A helical minibinder against FliW

The starting design is a 72-residue helical minibinder that lays its third helix across strands and loops of the flagellar assembly factor FliW from Halanaerobiaceae, with helices 2 and 4 alongside. Every structure and effect on binding here is a model's prediction, presumably reasonable but never measured.

Target sequence: MKLKCKNNYSLRNGSEEVITFFQGIPGFNDQKEFVFLCSKDKGPFIVMQSVEEENLAFITINPWEVLGDYRFEISDLVKERLAIKSLEDILVLAICNIRGRLMNMTVNLAAPIVINYKKRLGKQVVLENTDYQVRHPVFSVQSKLGVQKCLF

Starting binder: MDKEEKELLEILEEDKEEIIEALEKEVTEVAEKNPKLAKDFYNFIKELVEAGRRNPDIIELLAEEVLERRRK

In silico complex, binder last:
Amino acid sequence: MKLKCKNNYSLRNGSEEVITFFQGIPGFNDQKEFVFLCSKDKGPFIVMQSVEEENLAFITINPWEVLGDYRFEISDLVKERLAIKSLEDILVLAICNIRGRLMNMTVNLAAPIVINYKKRLGKQVVLENTDYQVRHPVFSVQSKLGVQKCLF
Amino acid sequence: MDKEEKELLEILEEDKEEIIEALEKEVTEVAEKNPKLAKDFYNFIKELVEAGRRNPDIIELLAEEVLERRRK
């Protein structure tokens, strides 16, 4: 399933719509409210900022920018909990981890963040029976093909 | 907040150009691997820095380079 990123936020003057994660996210179950801040360029990187804890924020990326054939299924239960009615309602992000140096930056492709932007609901979906990695390199070799991957 | 993070936050408020120069060094190292994503990351962090937003991962990434530059 191929999903497009909807980056309507601005890091300077963006609309800060709060997205509710009714179960939090794994490892931070008490953190249920986040805002998503993107550049005015509509680039693939977005800050997932906790409303409840100022010092808690994640860098996220449109996962198709890293792996052009990335795909997964959303269960009927997840669709119901997020009130998803069409693919146009969905924004997909993946959490990055910077491990000391930018060259070592990874992205969690095994647990995408799925957002119904219109309903302001989100969930981190842990993929079952997947070969996708929790620590997939963001800056991989053969990077000049990344533009072709984005066309898919 | 440890001593390096506090010092970097003060620099972020007073000398954003120094932070952006450290970012350029980190981005240069990855640009050969993925020039488009490296440019996207640079623009993203530059806008975050210019808006005065704090991000713990960016602070940690850049702290050593900024503090090393100040010791020269």

On binder helix 3, L37, F41 and F44 share target F45 and cover a hydrophobic surface that includes target V47, I59, L102 and F139. Binder E47 hydrogen-bonds to the backbone of target K40. On helix 2, binder E26 bonds to the backbone of target L102, and binder E29 pairs with target R101. Below, residues are the binder's unless marked as the target's.

1. Problem: What does E26→I/E32→N/L37→Q do to the starting design? Solution: It is expected to hurt badly, and no reliable pose emerges. Glutamine brings a polar amide to where leucine met target F45, I61 and F139, while isoleucine cannot supply the side-chain hydrogen bond of E26. Either loss could matter.

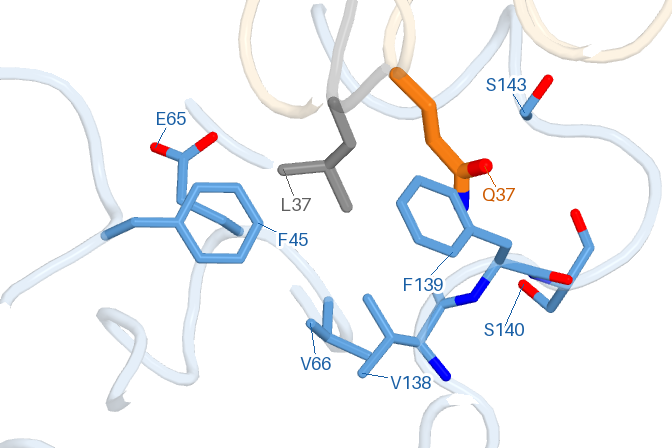
L37→Q is laid onto the earlier pose, with the old side chain gray, the new one orange, and target residues including F45 and F139 blue. Each close-up shows one of several predicted models, with close polar atoms joined by dashes; the text follows the consensus of the predictions, so the two can differ.

2. Problem: How does E26→K/L48→F/P56→L compare? Solution: Predicted binding is about the same. F48 keeps target V47 and reaches target L11, but K26 loses the bond to target L102, and E29 its salt bridge. Gains and losses may cancel, and the starting design remains the current lead.

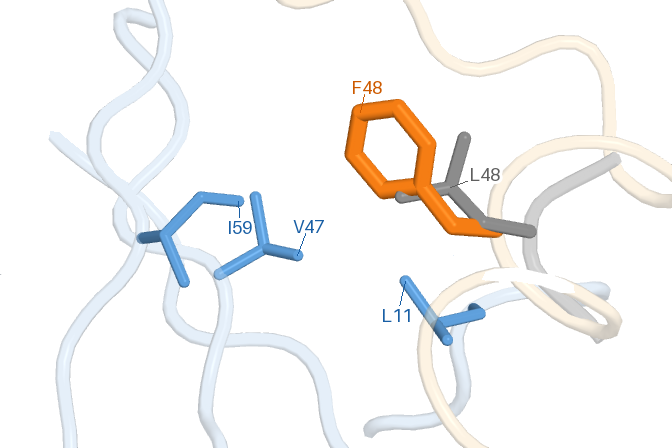
L48→F is shown with target L11, V47 and I59.

3. Problem: What follows from K36→R/L37→I/A38→Y, all on helix 3? Solution: The design is expected to be a far weaker binder, with no dependable placement. Branched isoleucine may fit the leucine site poorly, or tyrosine may crowd the spot where alanine grazed target F139.

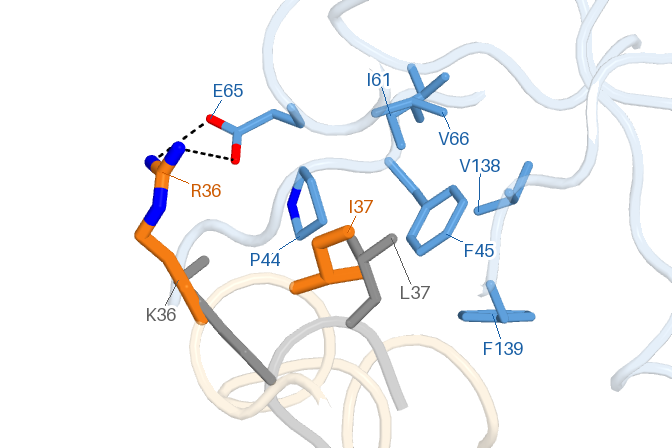
L37→I and K36→R appear beside target F45, E65 and F139.

4. Problem: Does E29→Q/D40→E/N55→H change anything? Solution: It is computed to be roughly neutral and is not kept. Q29 trades the salt bridge to target R101 for a hydrogen bond, E40 still rests on target P44 and F45, and H55 meets target A57. Similar chemistry seems to preserve the fit.

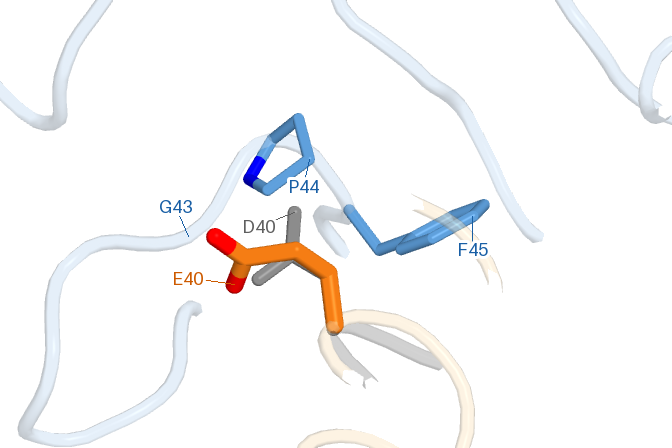
D40→E is shown with target G43, P44 and F45.

5. Problem: What about E26→R/N34→D/E47→M? Solution: These replacements are predicted to destabilize the complex greatly. The hydrogen bonds to the target backbone at L102 and K40 both disappear, although M47 still touches target S39. Since design 2 tolerates losing the first, the second is a plausible suspect.

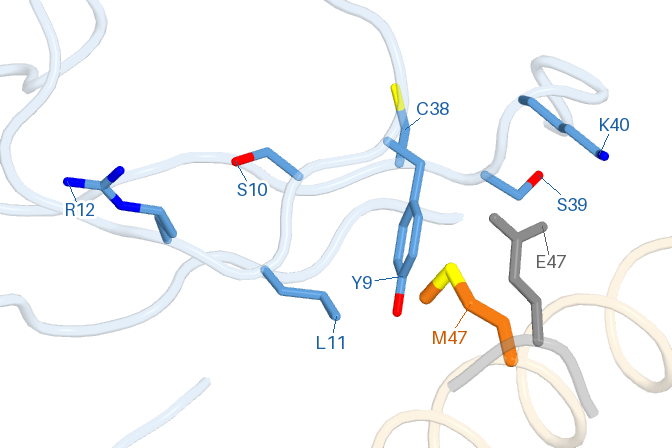
E47→M appears with target R12, S39 and K40.

6. Problem: Where does K33→I/D40→L/L48→R take the design? Solution: It is expected to help, and becomes the current lead. I33 extends from target M103 to target S140 and V141. L40 stays on target P44 and removes a negative charge near target E65, while R48 holds target V47, presumably through its aliphatic stem. The pose also shifts, bringing F41 onto target I59 and N55 to the backbone of target E54, so no replacement earns sole credit.

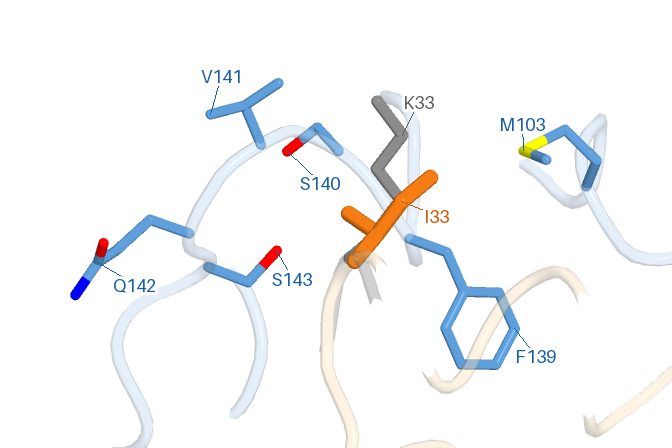
K33→I is shown with target M103, S140 and V141.

7. Problem: On this new background, what does K36→R/L37→V/E47→N do? Solution: It is computed to be strongly unfavorable. V37 still meets target F45 and F139, but with less bulk. N47 loses target S39 and K40, probably because it is too short to reach that loop.

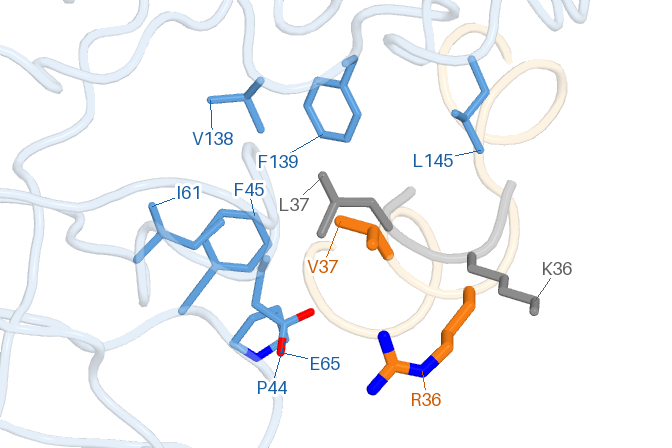
L37→V and K36→R appear near target F45, I61 and F139.

8. Problem: How does E29→K/L37→F/F44→I fare? Solution: A much weaker binder is expected. F37 touches more of the target, but K29 puts a positive charge beside target R101, and I44 no longer reaches target I59. Repulsion and lost packing may be responsible, and the ring at 37 need not fit well either.

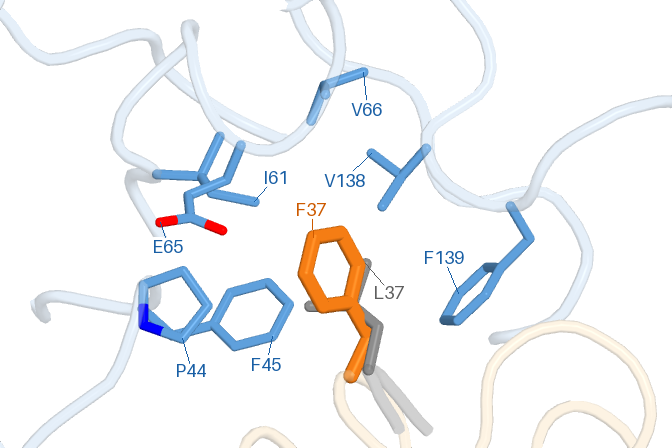
L37→F is shown among target P44, F45, I61 and F139.

9. Problem: What should we expect of E10→K/V30→A/L61→M? Solution: The set is predicted to stabilize the complex and is carried forward as the current lead. A30 keeps target M103 and F139 but gives up target L102, which V27 now contacts. N34 gains target F139, and L37 gains target V138. A smaller residue may let helix 2 settle differently, though K10 and M61, without lasting target contacts, could act indirectly.

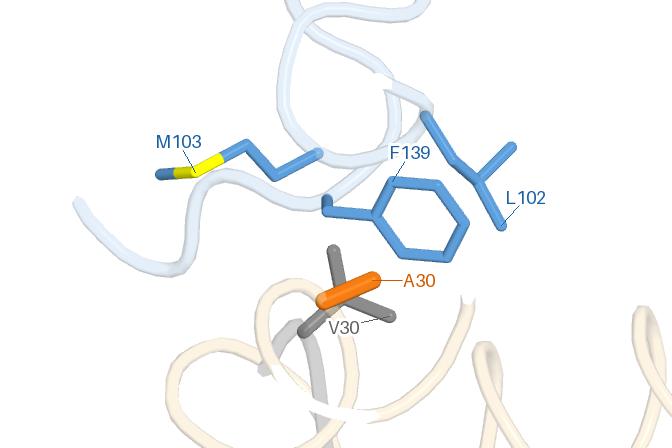
V30→A appears with target L102, M103 and F139.

10. Problem: What is the effect of K3→E/D57→Q/I58→L? Solution: It is expected to hurt. On helix 4, L58 loses the contact isoleucine made with target I98, and Q57 only brushes the surface. E3 makes no lasting contact, so side-chain shape at 58 is a reasonable explanation.

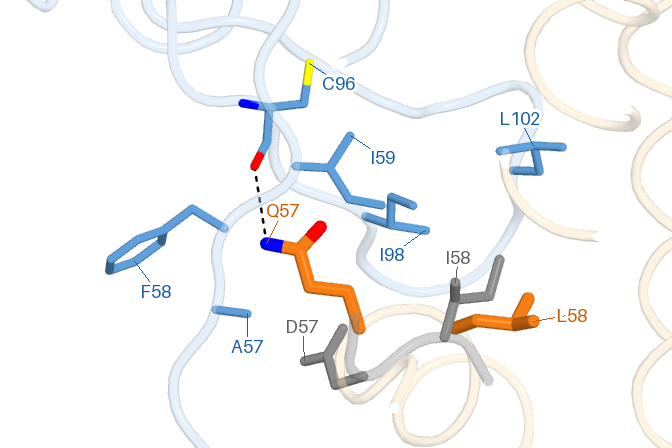
D57→Q and I58→L are shown with target I59, C96 and I98.

11. Problem: And R53→N/D57→Q/I58→L? Solution: This is computed to be very unfavorable. Q57 bonds to the backbone of target I98, but L58 again loses its packing, and N55 its bond to target Q49. Neither residue at 53 holds the target, so direct contacts there do not explain the larger drop.

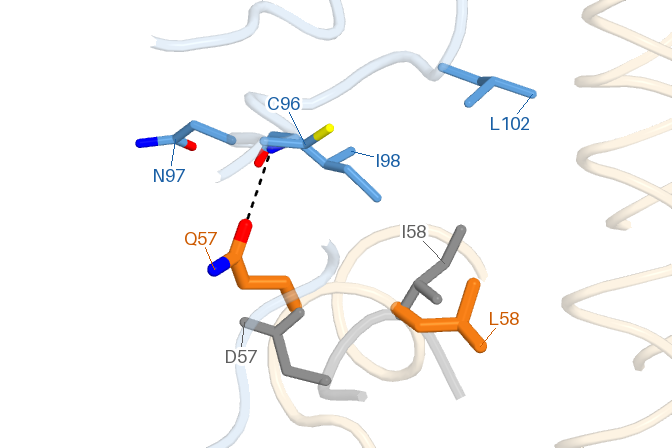
D57→Q and I58→L appear beside target N97, I98 and L102.

12. Problem: What happens with V27→T/A30→G/F41→A? Solution: Severe destabilization is predicted, and the pose becomes uncertain. Alanine removes the ring that spanned target F45, I59, L102 and M105, probably leaving a cavity. Threonine adds polarity near target L102, and glycine may loosen helix 2.

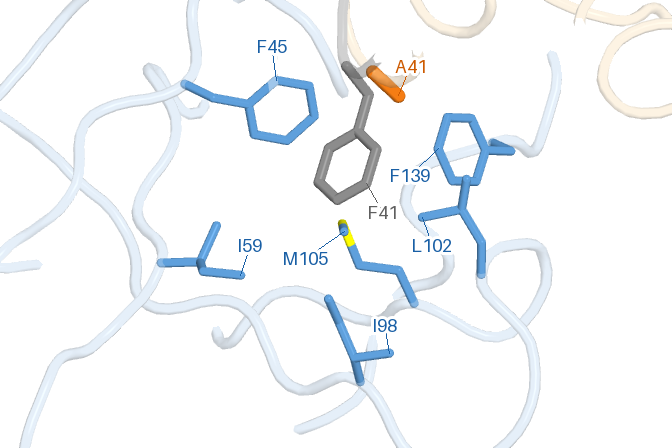
F41→A is shown with target F45, I59, L102 and M105.

13. Problem: How does the complex respond to E29→V/L37→Y/A38→E? Solution: The replacements are expected to hurt greatly, leaving no trustworthy pose. Valine cannot pair with target R101, tyrosine may overfill the leucine site, and E38 would bring charge toward target F139.

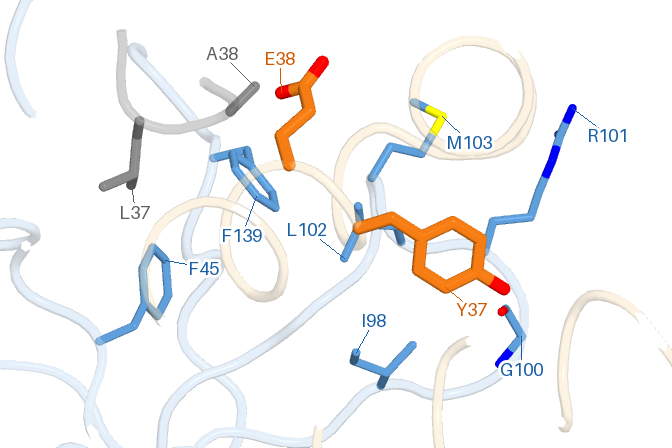
L37→Y and A38→E are laid onto the earlier pose near target F45, L102 and F139.

14. Problem: What does E29→F/F41→I/R54→Q bring? Solution: It is expected to give a far weaker binder, which cannot be placed with confidence. Isoleucine is hydrophobic but probably lacks the ring's reach between target F45 and M105. F29 also forfeits the charge that suited target R101.

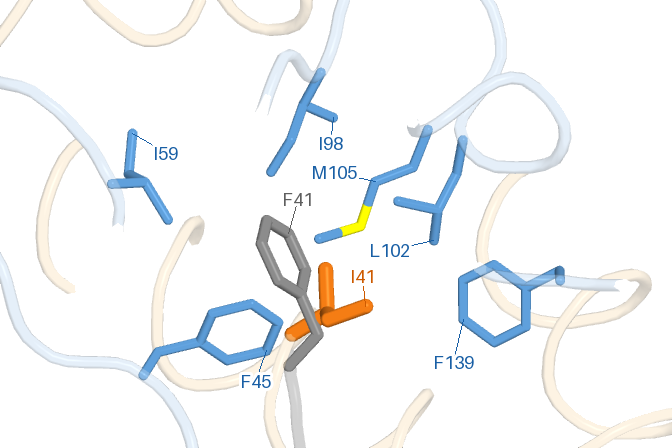
F41→I appears among target F45, I59, L102 and M105.

15. Problem: Which way does E26→M/E29→L/F44→I go? Solution: It is computed to be highly unfavorable, with no settled pose. Nonpolar residues replace both glutamates that held target R101 and L102, and I44 probably covers the target's strands less fully than phenylalanine.

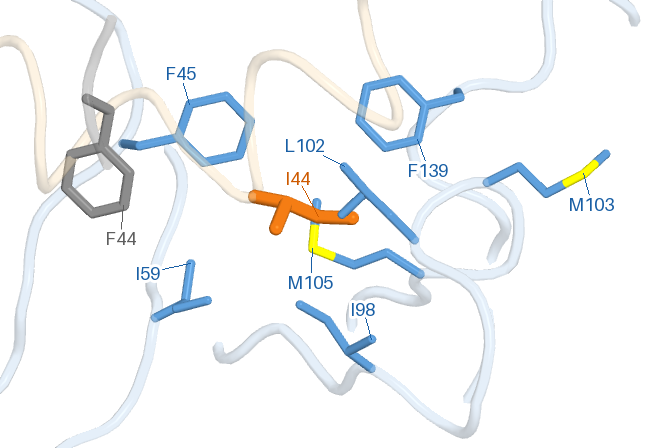
F44→I is laid onto the earlier pose with target F45, I59 and L102.

16. Problem: What comes of L37→W/L40→T/F41→Y? Solution: The set is predicted to destabilize the complex sharply. W37 and Y41 touch more of the target, and T40 moves from target P44 to target D41 and G43. However, F44 loses target I59, and E47 its bond to target K40. The added bulk may displace the rest of helix 3.

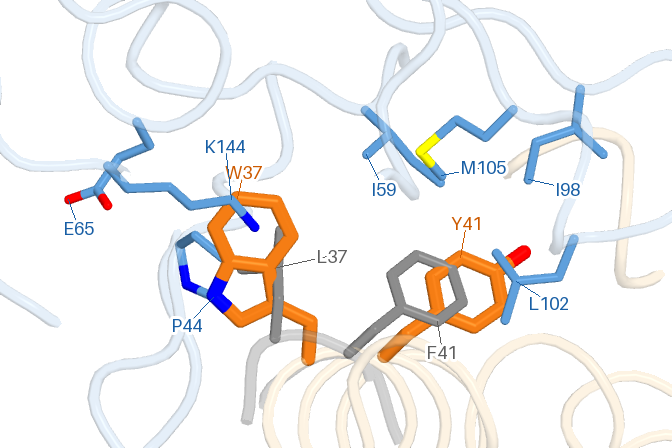
L37→W and F41→Y are shown with target P44, I59, E65 and M105.

17. Problem: How about L37→E/F44→W/E60→F? Solution: Much weaker binding is expected, and no convincing pose results. E37 would put a charge against target F45 and F139, while tryptophan may be too large for the surface around target V47. Position 60 had no lasting contact to lose.

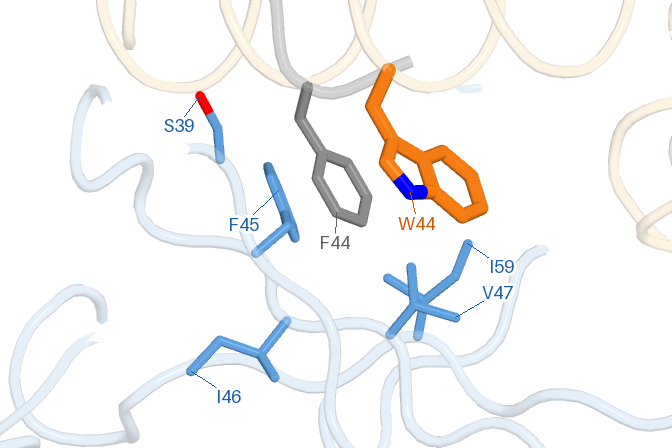
F44→W appears with target F45, I46, V47 and I59.

18. Problem: What does E32→K/I33→K/L40→D do? Solution: It is expected to make little difference, and the current lead stands. K32 stays off the target, K33 rests on target F139 and S140, and D40 meets target P44 and F45 despite nearby target E65. Two replacements from design 6 are undone here, so neither seems essential in this setting.

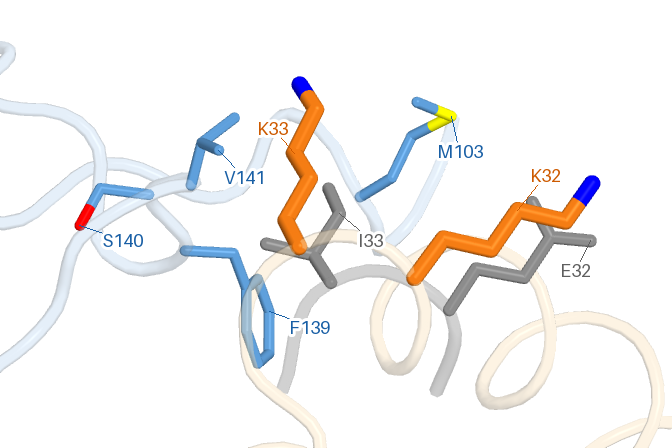
I33→K and E32→K are shown near target M103, F139 and S140.

19. Problem: What is the result of L40→W/F41→Q/E47→Y? Solution: It is computed to be strongly unfavorable, with the placement unresolved. Glutamine puts a polar group in the hydrophobic site around target F45 and M105, and tyrosine probably cannot reproduce glutamate's bond to target K40. The part played by W40 is unclear.

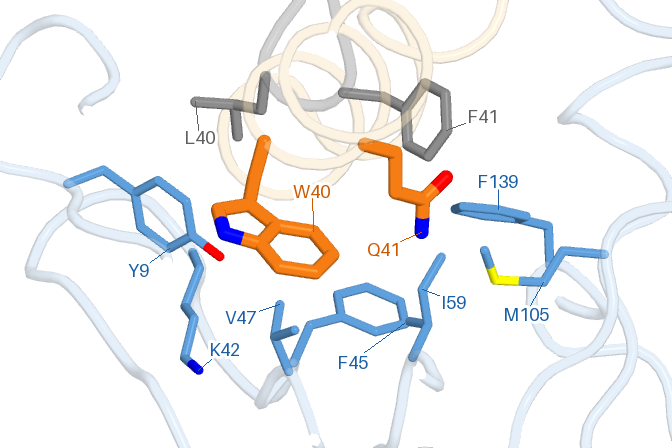
L40→W and F41→Q appear with target K42, F45, I59 and M105.

The best design overall is design 9, which combines K33→I/D40→L/L48→R with E10→K/V30→A/L61→M. It has a confidently modelled interface and is expected to be a far stronger binder than the start.

Final binder: MDKEEKELLKILEEDKEEIIEALEKEVTEAAEINPKLAKLFYNFIKERVEAGRRNPDIIEMLAEEVLERRRK

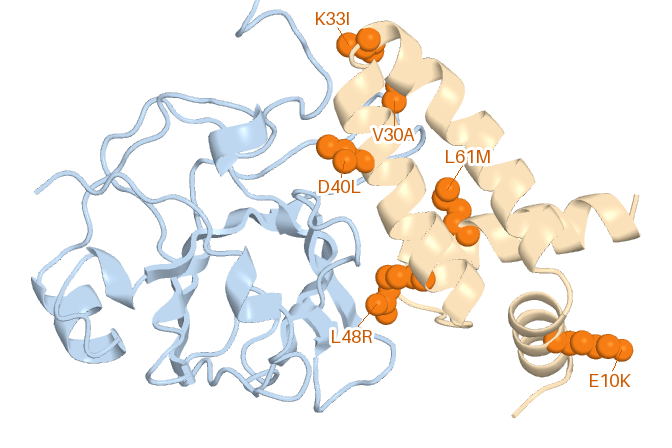
The final complex has the target in pale blue and the binder in pale orange, with side chains that differ from the start as orange spheres.

What, then, does FliW want from a binder? The predictions favor leucine at 37 and phenylalanines at 41 and 44, forming a hydrophobic stripe around target F45, with glutamate at 47 bonding to the backbone of target K40. Every design that alters one of these is predicted to bind far more weakly, although each carries other replacements too.

Around that stripe, the predictions favor a small alanine at 30 near target M103 and F139, isoleucine at 58 against target I98, and glutamate or glutamine at 29 facing target R101. Positions 33, 40 and 48 accept both charged and nonpolar side chains. The things to avoid appear to be polarity, smaller or β-branched residues and larger rings within the stripe, along with a positive charge at 29. Touching more of this target is no guarantee of a better predicted fit.